Engineer: What surface does this nanobody cover on its target, an ABC transporter ATPase from Reichenbachiella?

The target sequence, possibly a single domain, is: MIVPFDQMPESARVWIYQANKSFEPQDLRLIQEEATQFLTGWAAHGAPLKSAFKVLHDKFLILSVDESLNQASGCSIDASVGLVRNLAQKLNVDFFDRTQVCFILQDEIFESPISELKTHIENGKIKKDTLTFNHLVPTIQELNASWIVPAQDSWIKRYF

The starting nanobody is: QVQLQESGGGLVQPGGSLRLSCAASGFTVRSYLMYWVRQAPGEGREWVSVIRARSDGTYYADSVKGRFTIARDNVKNTLYLLMDSLKSDDTAVYYCAALNIYATRASDRAHWGQGTQVTVSS

This is the structural model for those sequences.
């Protein structure tokens, strides 16, 4: 059972998928169609899952489930990863490259491999106050409060 | 329509104080990550201070720490920068900025004010 993202409670569980490119308008239409179709029928334990999706910053796909009435199962979560894999193929993008870190520099997304972070810090391109993304936030509450944070408040702080 | 309007700049002597205001319309300041940036003549932009969305977390550049205070008034929908112990190298245009963590499109991610001049001179 799909609902608008703004109807999801703050306790709702989230997953954040980072694409390796910025989405074009045709990509957004395909994501809208495929995610709507999947979430409309998404179920666990013989009952619908209350769910939503959102595309943010032309780069991130957010899936959310409200487990207050019906909890996701391992199989249901695997099926949702299947949606993302299908989108990756149709869009010709990678949602699963964990070696790429995104920053906001002068209103633009700057993407860097982890292996280059020390160099960017040493030359001053990335600073303690540079905004970055924490994709491991578990709920909408943490998405609101701590998804986008200064680098010094993230796992990246260890490189300073 | 999202708008940010800075005010409160002016000429002040070293050691003086100013309070900058940033009035917001078209969104609520509580929901956005809000920050101040400054640009001195002939220099690039330097961030000054940040206040996190939906929380009280604040951060300051080392150059202003202990002298400047960022604050948010959710009733007036206004961001403030209280500037104490001003020095000549604080002279700059100060910009208010808002980052929408829920922007769908990259072009809607950040909003900027037009800036207010602060001049610290004897």
């Amino acid at each position: 059972m799909i609902v608008p993202f703004d109807q999801m409670p703050e306790s709702a569980r989230v997953w954040i998928y980072q694409a390796n490119k910025s989405f074009e308008p045709q990509d957004l239409r395909l994501i809208q169609e495929e995610a709507t179709q999947f979430l409309t029928g998404w179920a666990a334990h013989g009952a619908p899952l209350k769910s939503a999706f959102k595309v943010l910053h032309d780069k991130f796909l957010i899936l959310s489930v409200d487990e207050s009435l019906n909890q996701a199962s391992g199989c249901s979560i695997d099926a949702s990863v299947g949606l993302v894999r299908n989108l990756a193929q149709k869009l010709n993008v990678d949602f699963f490259d964990r070696t790429q870190v995104c920053f906001i520099l002068q209103d633009e997304i700057f993407e860097s491999p982890i292996s280059e972070l020390k160099t960017h810090i040493e030359n001053g391109k990335i600073k303690k106050d540079t905004l970055t993304f924490n994709h491991l936030v578990p709920t909408i509450q943490e998405l609101n409060a701590s998804w986008i944070v200064p680098a010094q408040d993230s796992w990246i702080k260890r490189y300073f | 329509q999202v708008q940010l309007q800075e005010s409160g700049g002016g000429l002040v002597q070293p050691g003086g104080s100013l309070r900058l205001s940033c009035a917001a319309s078209g969104f609520t300041v509580r929901s956005y990550l809000m920050y101040w940036v400054r640009q001195a003549p002939g220099e690039g932009r330097e961030w000054v201070s940040v206040i996190r969305a939906r929380s009280d977390g604040t951060y300051y550049a080392d150059s202003v720490k202990g002298r400047f205070t960022i604050a948010r008034d959710n009733v007036k929908n206004t961001l403030y920068l209280l500037m104490d112990s001003l020095k000549s190298d604080d002279t700059a245009v100060y910009y208010c900025a808002a980052l929408n963590i829920y922007a769908t499109r990259a072009s809607d991610r950040a909003h900027w004010g037009q800036g207010t001049q602060v001049t610290v001179s004897s």

Analyst: It covers several strands, their adjoining loops and a short helix. Numbered sequentially along each chain, with no antibody scheme, the binder's CDR3 runs along target H57 and D58 and reaches target I104, D107 and L143, while CDR2 meets target N144, P150 and D153. All structures and binding effects here are computed, not measured.

Engineer: Where does the binder candidate A103->V stand relative to the starting sequence?

Analyst: Behind it in predicted binding, so alanine stays. In CDR3, A103 forms a backbone-to-backbone hydrogen bond with target H57. With valine, the complex has no reliable modelled arrangement, perhaps because a branched side chain crowds that close approach.

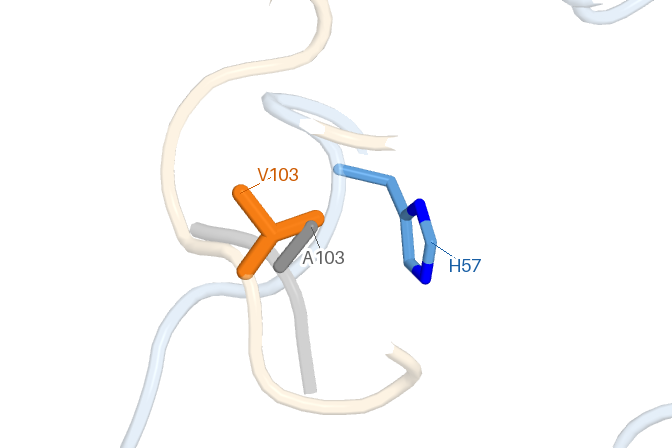
A103->V beside target H57, with the old side chain gray, the new one orange and the target blue. The close-ups each come from a single predicted structure, whose polar contacts are dashed; the text follows the consensus of the predictions, so the two can differ.

Engineer: What does T104->D do to the strength of the complex?

Analyst: It is predicted to weaken it, and is dropped. The backbone of T104, in CDR3, pairs with those of target H57 and D58, while the aspartate candidate cannot be placed with confidence. A negative charge held so near the backbone may suit this spot poorly.

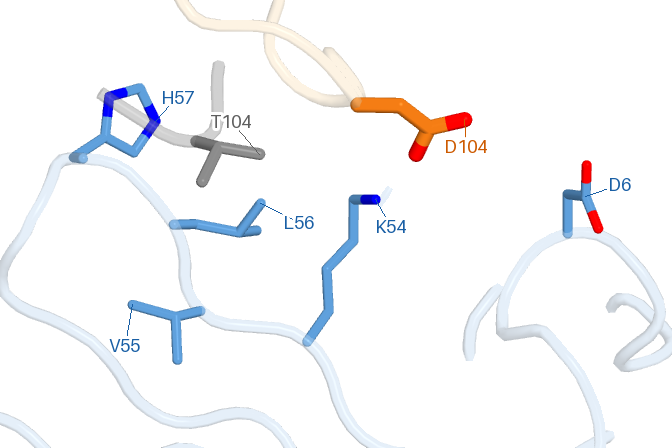
T104->D, laid onto the earlier design's pose, with target K54, V55, L56 and H57.

Engineer: Does I101->V weaken or strengthen binding?

Analyst: It strengthens predicted binding, and this candidate becomes the parent sequence, the base for further replacements. This CDR3 residue keeps its backbone hydrogen bond to target H57 and trades packing against target N144 and I148 for W147. The shorter hydrophobic side chain may fit more easily.

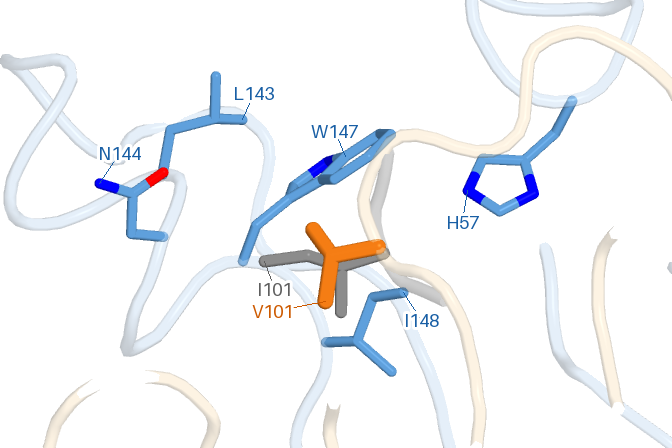
I101->V among target H57, N144, W147 and I148.

Engineer: How does R52->N compare with the parent sequence?

Analyst: It is predicted to fall far behind, so arginine stays. From CDR2, R52 hydrogen-bonds to the backbone of target A145 and to S146, which it also rests against. Asparagine yields no dependable pose and may be too short to reach that helix.

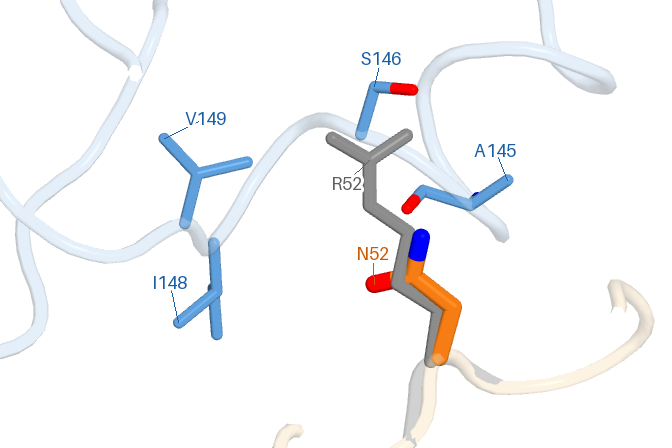
R52->N, laid onto the earlier design's pose, with target A145, S146, I148 and V149.

Engineer: What does V101->T do to the complex?

Analyst: It greatly weakens the modelled complex, so valine remains. The contacts of V101 with target H57 and W147 give way to an uncertain pose. Threonine has nearly the same shape but swaps a methyl for a hydroxyl, suggesting that the site prefers a nonpolar group.

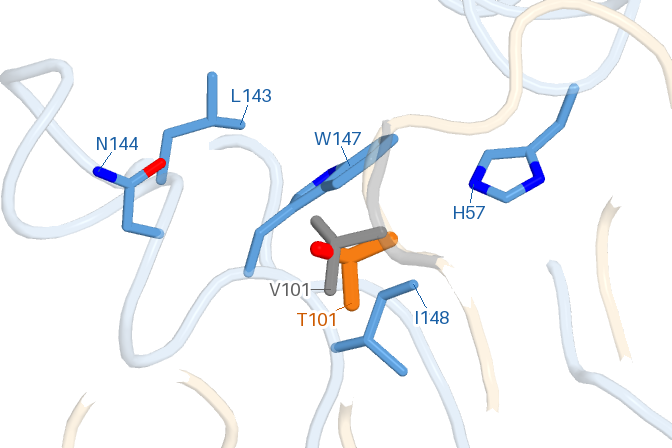
V101->T among target H57, L143, W147 and I148.

Engineer: Does Y102->L weaken or strengthen binding?

Analyst: It greatly strengthens predicted binding and joins the parent sequence. The CDR3 tyrosine lies against target F5, K54, L56, L143 and N144, hydrogen-bonding to the last. Leucine touches just L56 and L143 of these, while binder R54 gains a salt bridge to target E10. A compact aliphatic group may match those target leucines better than a broad ring does.

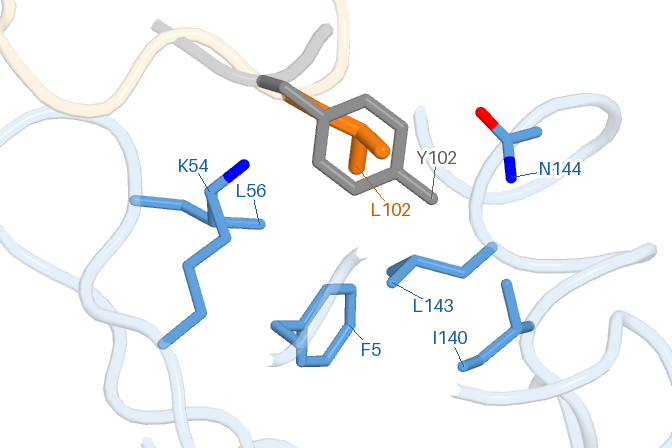
Y102->L with target F5, K54, L56, L143 and N144.

Engineer: Where does R54->D stand against the parent sequence?

Analyst: Behind it, by prediction, so it is set aside. In CDR2, R54 pairs with target E10 and packs against N144, whereas aspartate only grazes target N144 and A145. Reversing the charge plausibly costs more than binder L33 and W47 recover through new packing against target L131.

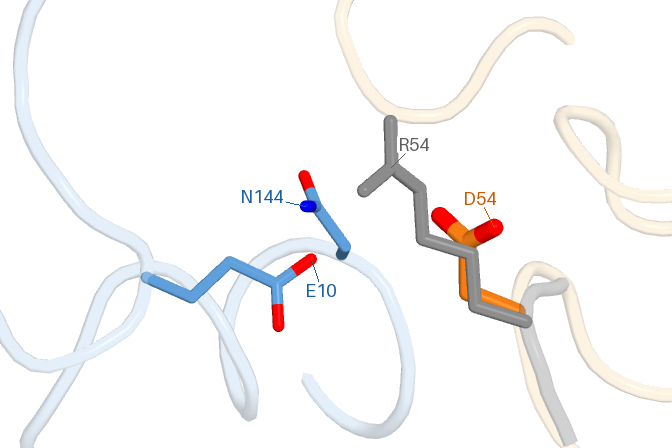
R54->D with target E10 and N144.

Engineer: What does Y59->G do to the strength of the complex?

Analyst: It is expected to weaken it, so tyrosine stays. This CDR2 ring lies against target P150 and D153 and hydrogen-bonds to D153. Glycine has no side chain to replace that and makes no lasting contact. Binder R109 also loses its hydrogen bond to target H57, though binder A106 gains packing against target D58.

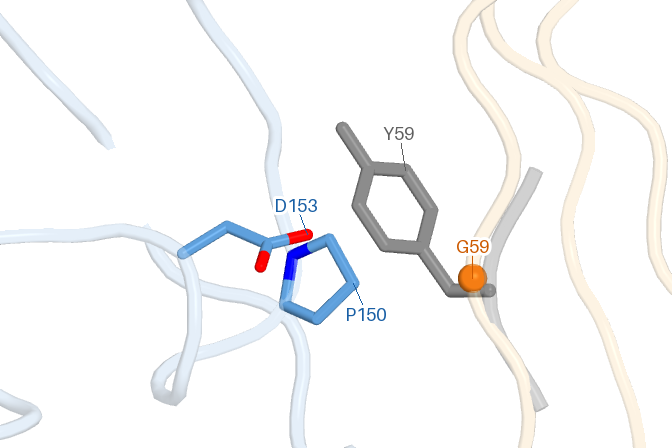
Y59->G with target P150 and D153.

Engineer: Do T104->P and R109->H together weaken or strengthen binding?

Analyst: They sharply weaken predicted binding, and neither is kept. T104 pairs with the target backbone at H57 and D58, while R109, also in CDR3, engages target H57, D107 and I109. The candidate has no trustworthy pose. Proline lacks a backbone hydrogen-bond donor and histidine lacks arginine's reach, so either could be responsible.

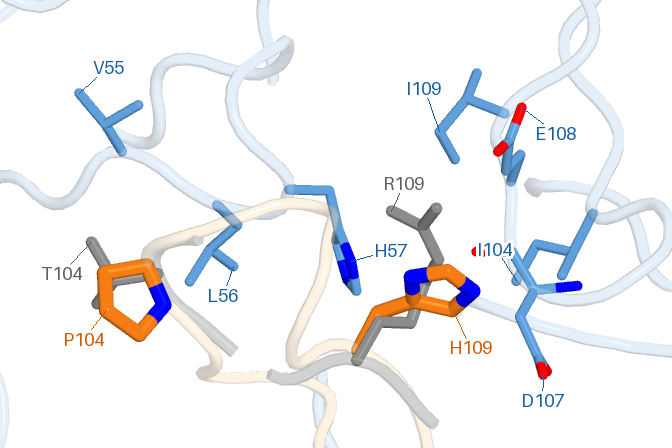
T104->P and R109->H with target L56, H57, D107 and I109.

Engineer: Where does L99->G with A110->L stand?

Analyst: Far behind the parent sequence in predicted binding, so both are dropped. In CDR3, L99 brushes target I104, L131 and I148, and A110 sits against target D107. The new pose is unresolved. Glycine might leave a gap or leucine might crowd the target, but their effects cannot be separated.

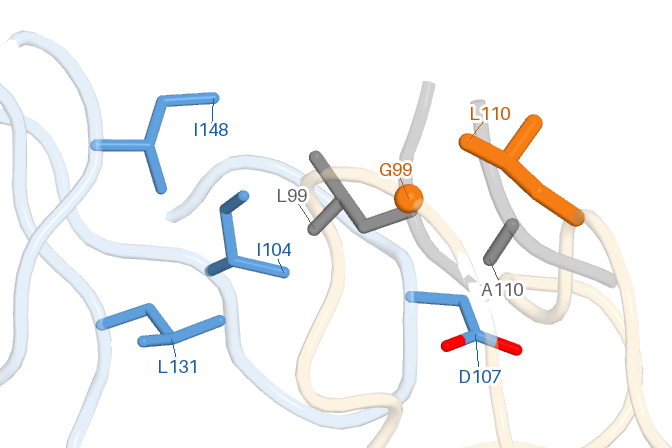
L99->G and A110->L, laid onto the earlier design's pose, with target I104, D107, L131 and I148.

Engineer: What does R105->K do to the complex?

Analyst: Nothing notable is predicted, so the parent sequence stands. This CDR3 arginine skims target H57 and D58, and lysine skims only D58. A light contact seems to tolerate either positive side chain.

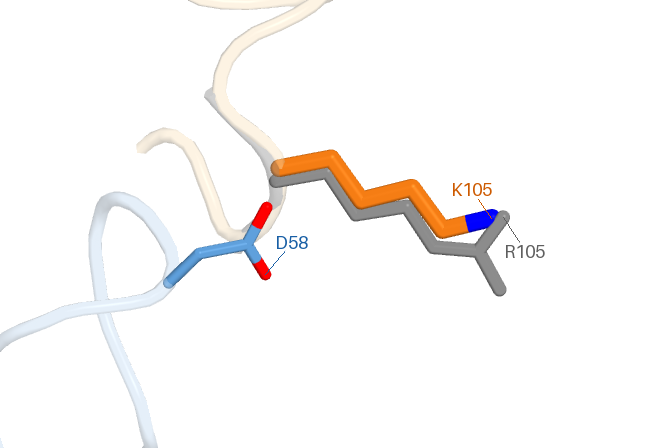
R105->K beside target D58.

Engineer: Does A103->I weaken or strengthen binding?

Analyst: It weakens predicted binding severely and is discarded. The backbone pairing of A103 with target H57 gives way to no convincing pose. As with valine, the likely problem is lack of room.

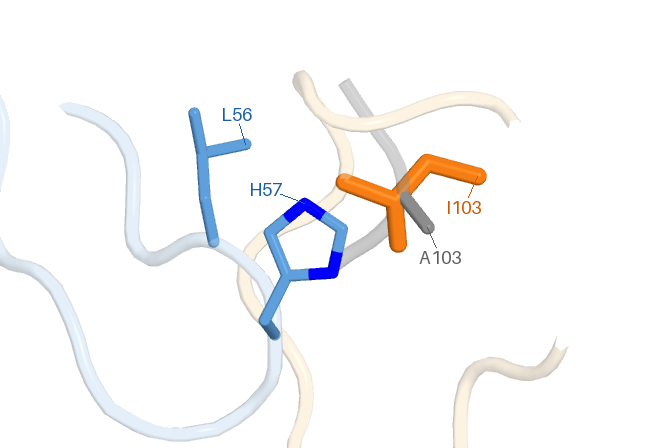
A103->I, laid onto the earlier design's pose, with target L56 and H57.

Engineer: How does A106->Y rank against the parent sequence?

Analyst: Behind it in computed binding, so alanine stays. This CDR3 position keeps its backbone hydrogen bond to target D58. Tyrosine adds packing against target H57, D107, E108 and I109, with hydrogen bonds to the E108 and I109 backbone. However, binder R109 loses its hold on target H57 and the D107 backbone, bonding instead to the backbone of target Q106. The ring appears to displace a more valuable neighbor.

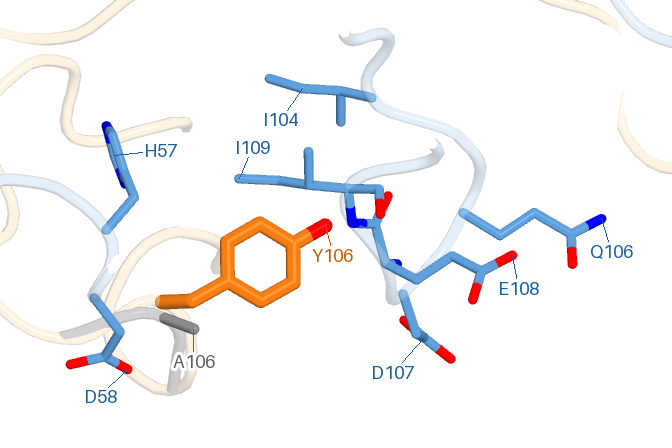
A106->Y with target H57, D58, D107, E108 and I109.

Engineer: What does R109->L do to the strength of the complex?

Analyst: It is predicted to weaken it greatly, so arginine remains. R109 hydrogen-bonds to target H57 and the D107 backbone and lies against target H57 and I109. Leucine only packs against target I104, although binder A103 gains a backbone hydrogen bond to target H57. The site seems to need arginine's length and polar tip.

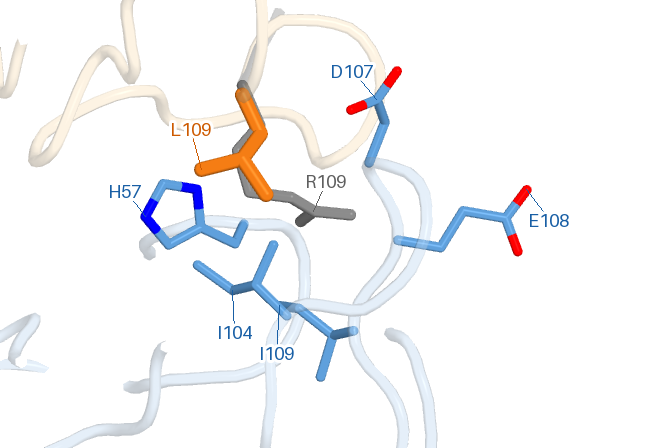
R109->L with target H57, I104, D107 and I109.

Engineer: Does R52->W weaken or strengthen binding?

Analyst: It greatly weakens modelled binding and is not kept. Arginine's hydrogen bond to target S146 is exchanged for bonds to the target backbone at A145 and I148, plus packing against V149 and P150. Binder W47, L102 and A106 gain contacts too, while binder L33 loses target I148. These contacts do not explain so large a drop.

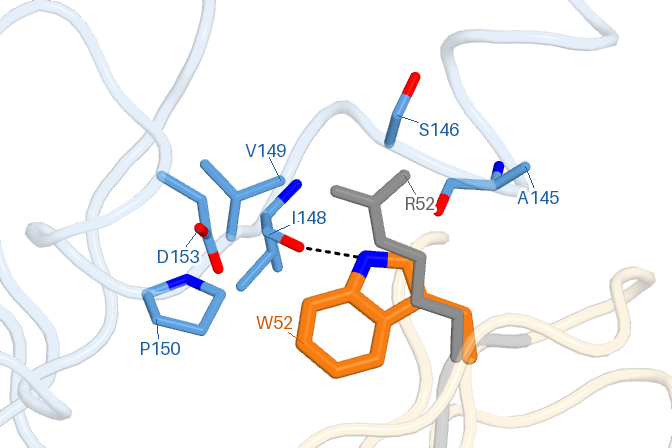
R52->W with target A145, S146, I148, V149 and P150.

Engineer: Where does G57->K with T104->E stand?

Analyst: Ahead in predicted binding, so both enter the parent sequence. In CDR2, G57 has no stable contact, and lysine just reaches target D153. E104 retains the backbone pairing with target H57 and D58 and adds packing and a salt bridge with target K54. Binder L33, R52 and Y59 gain contacts with target L131, A145 and Q152, respectively. Glutamate may reach a partner that the shorter aspartate cannot, but neither replacement can be credited alone.

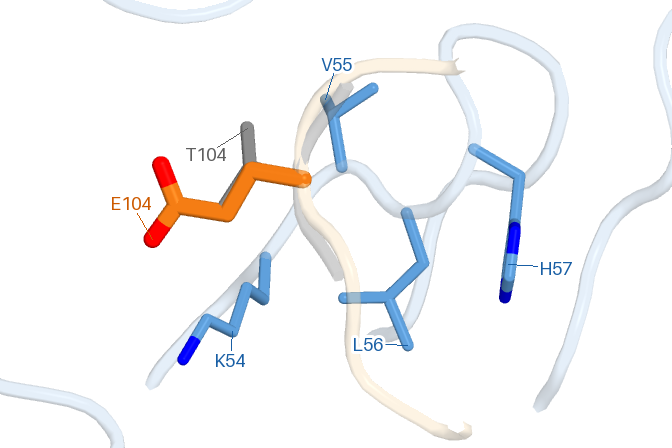
T104->E with target K54, V55, L56 and H57.

Engineer: What does A103->L do to the complex?

Analyst: It is expected to weaken it greatly, so alanine stays. Where A103 pairs with the backbone of target H57, leucine leaves the pose in doubt. It branches farther from the backbone than valine or isoleucine, which points to bulk as the shared problem.

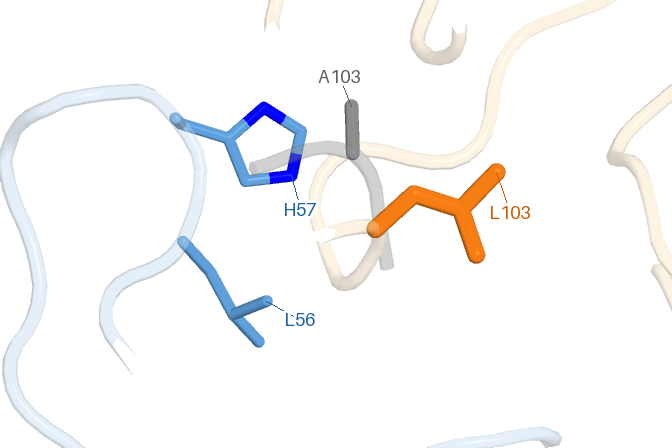
A103->L, laid onto the earlier design's pose, with target L56 and H57.

Engineer: Do L99->W and R105->H weaken or strengthen binding?

Analyst: They greatly weaken predicted binding, and neither is carried forward. Tryptophan keeps leucine's packing against target I104 and I148 and adds H57. Histidine still lies against target D58, but a hydrogen bond replaces the salt bridge that R105 makes in this parent sequence. Binder R52 and R109 lose hydrogen bonds to target A145 and H57, respectively, and binder Y59 loses target Q152. Crowding, lost charge or both could be the cause.

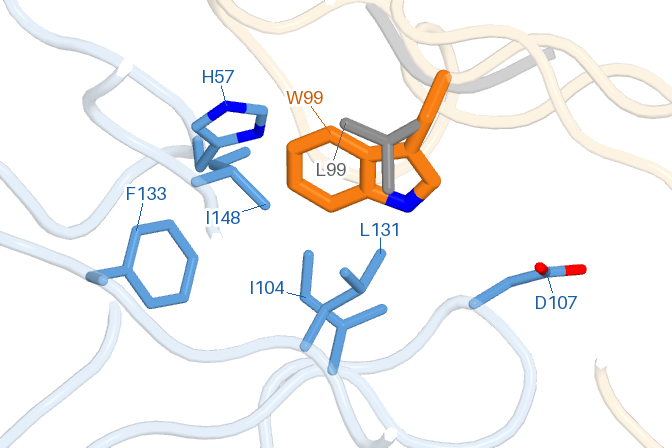
L99->W with target H57, I104, L131 and I148.

Engineer: Which design ranks highest overall?

Analyst: The one carrying G57->K, I101->V, Y102->L and T104->E. It is predicted to bind far better than the start, with a confidently modelled interface.

Its sequence is: QVQLQESGGGLVQPGGSLRLSCAASGFTVRSYLMYWVRQAPGEGREWVSVIRARSDKTYYADSVKGRFTIARDNVKNTLYLLMDSLKSDDTAVYYCAALNVLAERASDRAHWGQGTQVTVSS

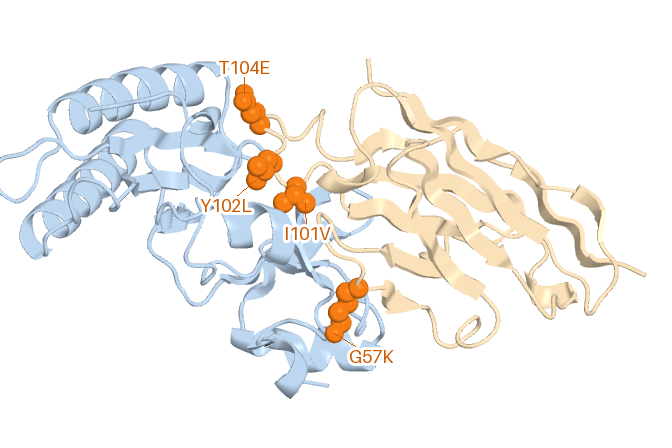
The whole final complex, with the target pale blue, the binder pale orange and the side chains that differ from the start as orange spheres.

Engineer: What does this target want from a binder?

Analyst: The predictions favor a CDR3 whose backbone hydrogen-bonds along target H57 and D58, with a small alanine at binder position 103 and compact hydrophobic side chains, valine and leucine, at 101 and 102. They favor binder R109 bridging target H57 and D107, and in CDR2, R52 and R54 at the target helix with Y59 against target P150 and D153. Binder E104, facing target K54, is favored in combination with binder K57, while position 105 accepts arginine or lysine.

They disfavor bulk at binder position 103, a polar group at 101, aspartate at 54 or 104, and tyrosine at 106. Keeping binder L99 looks prudent, though that evidence comes only from paired replacements. Extra contacts from a large ring bring no predicted gain here when they disturb the hydrogen bonds of binder R52 or R109.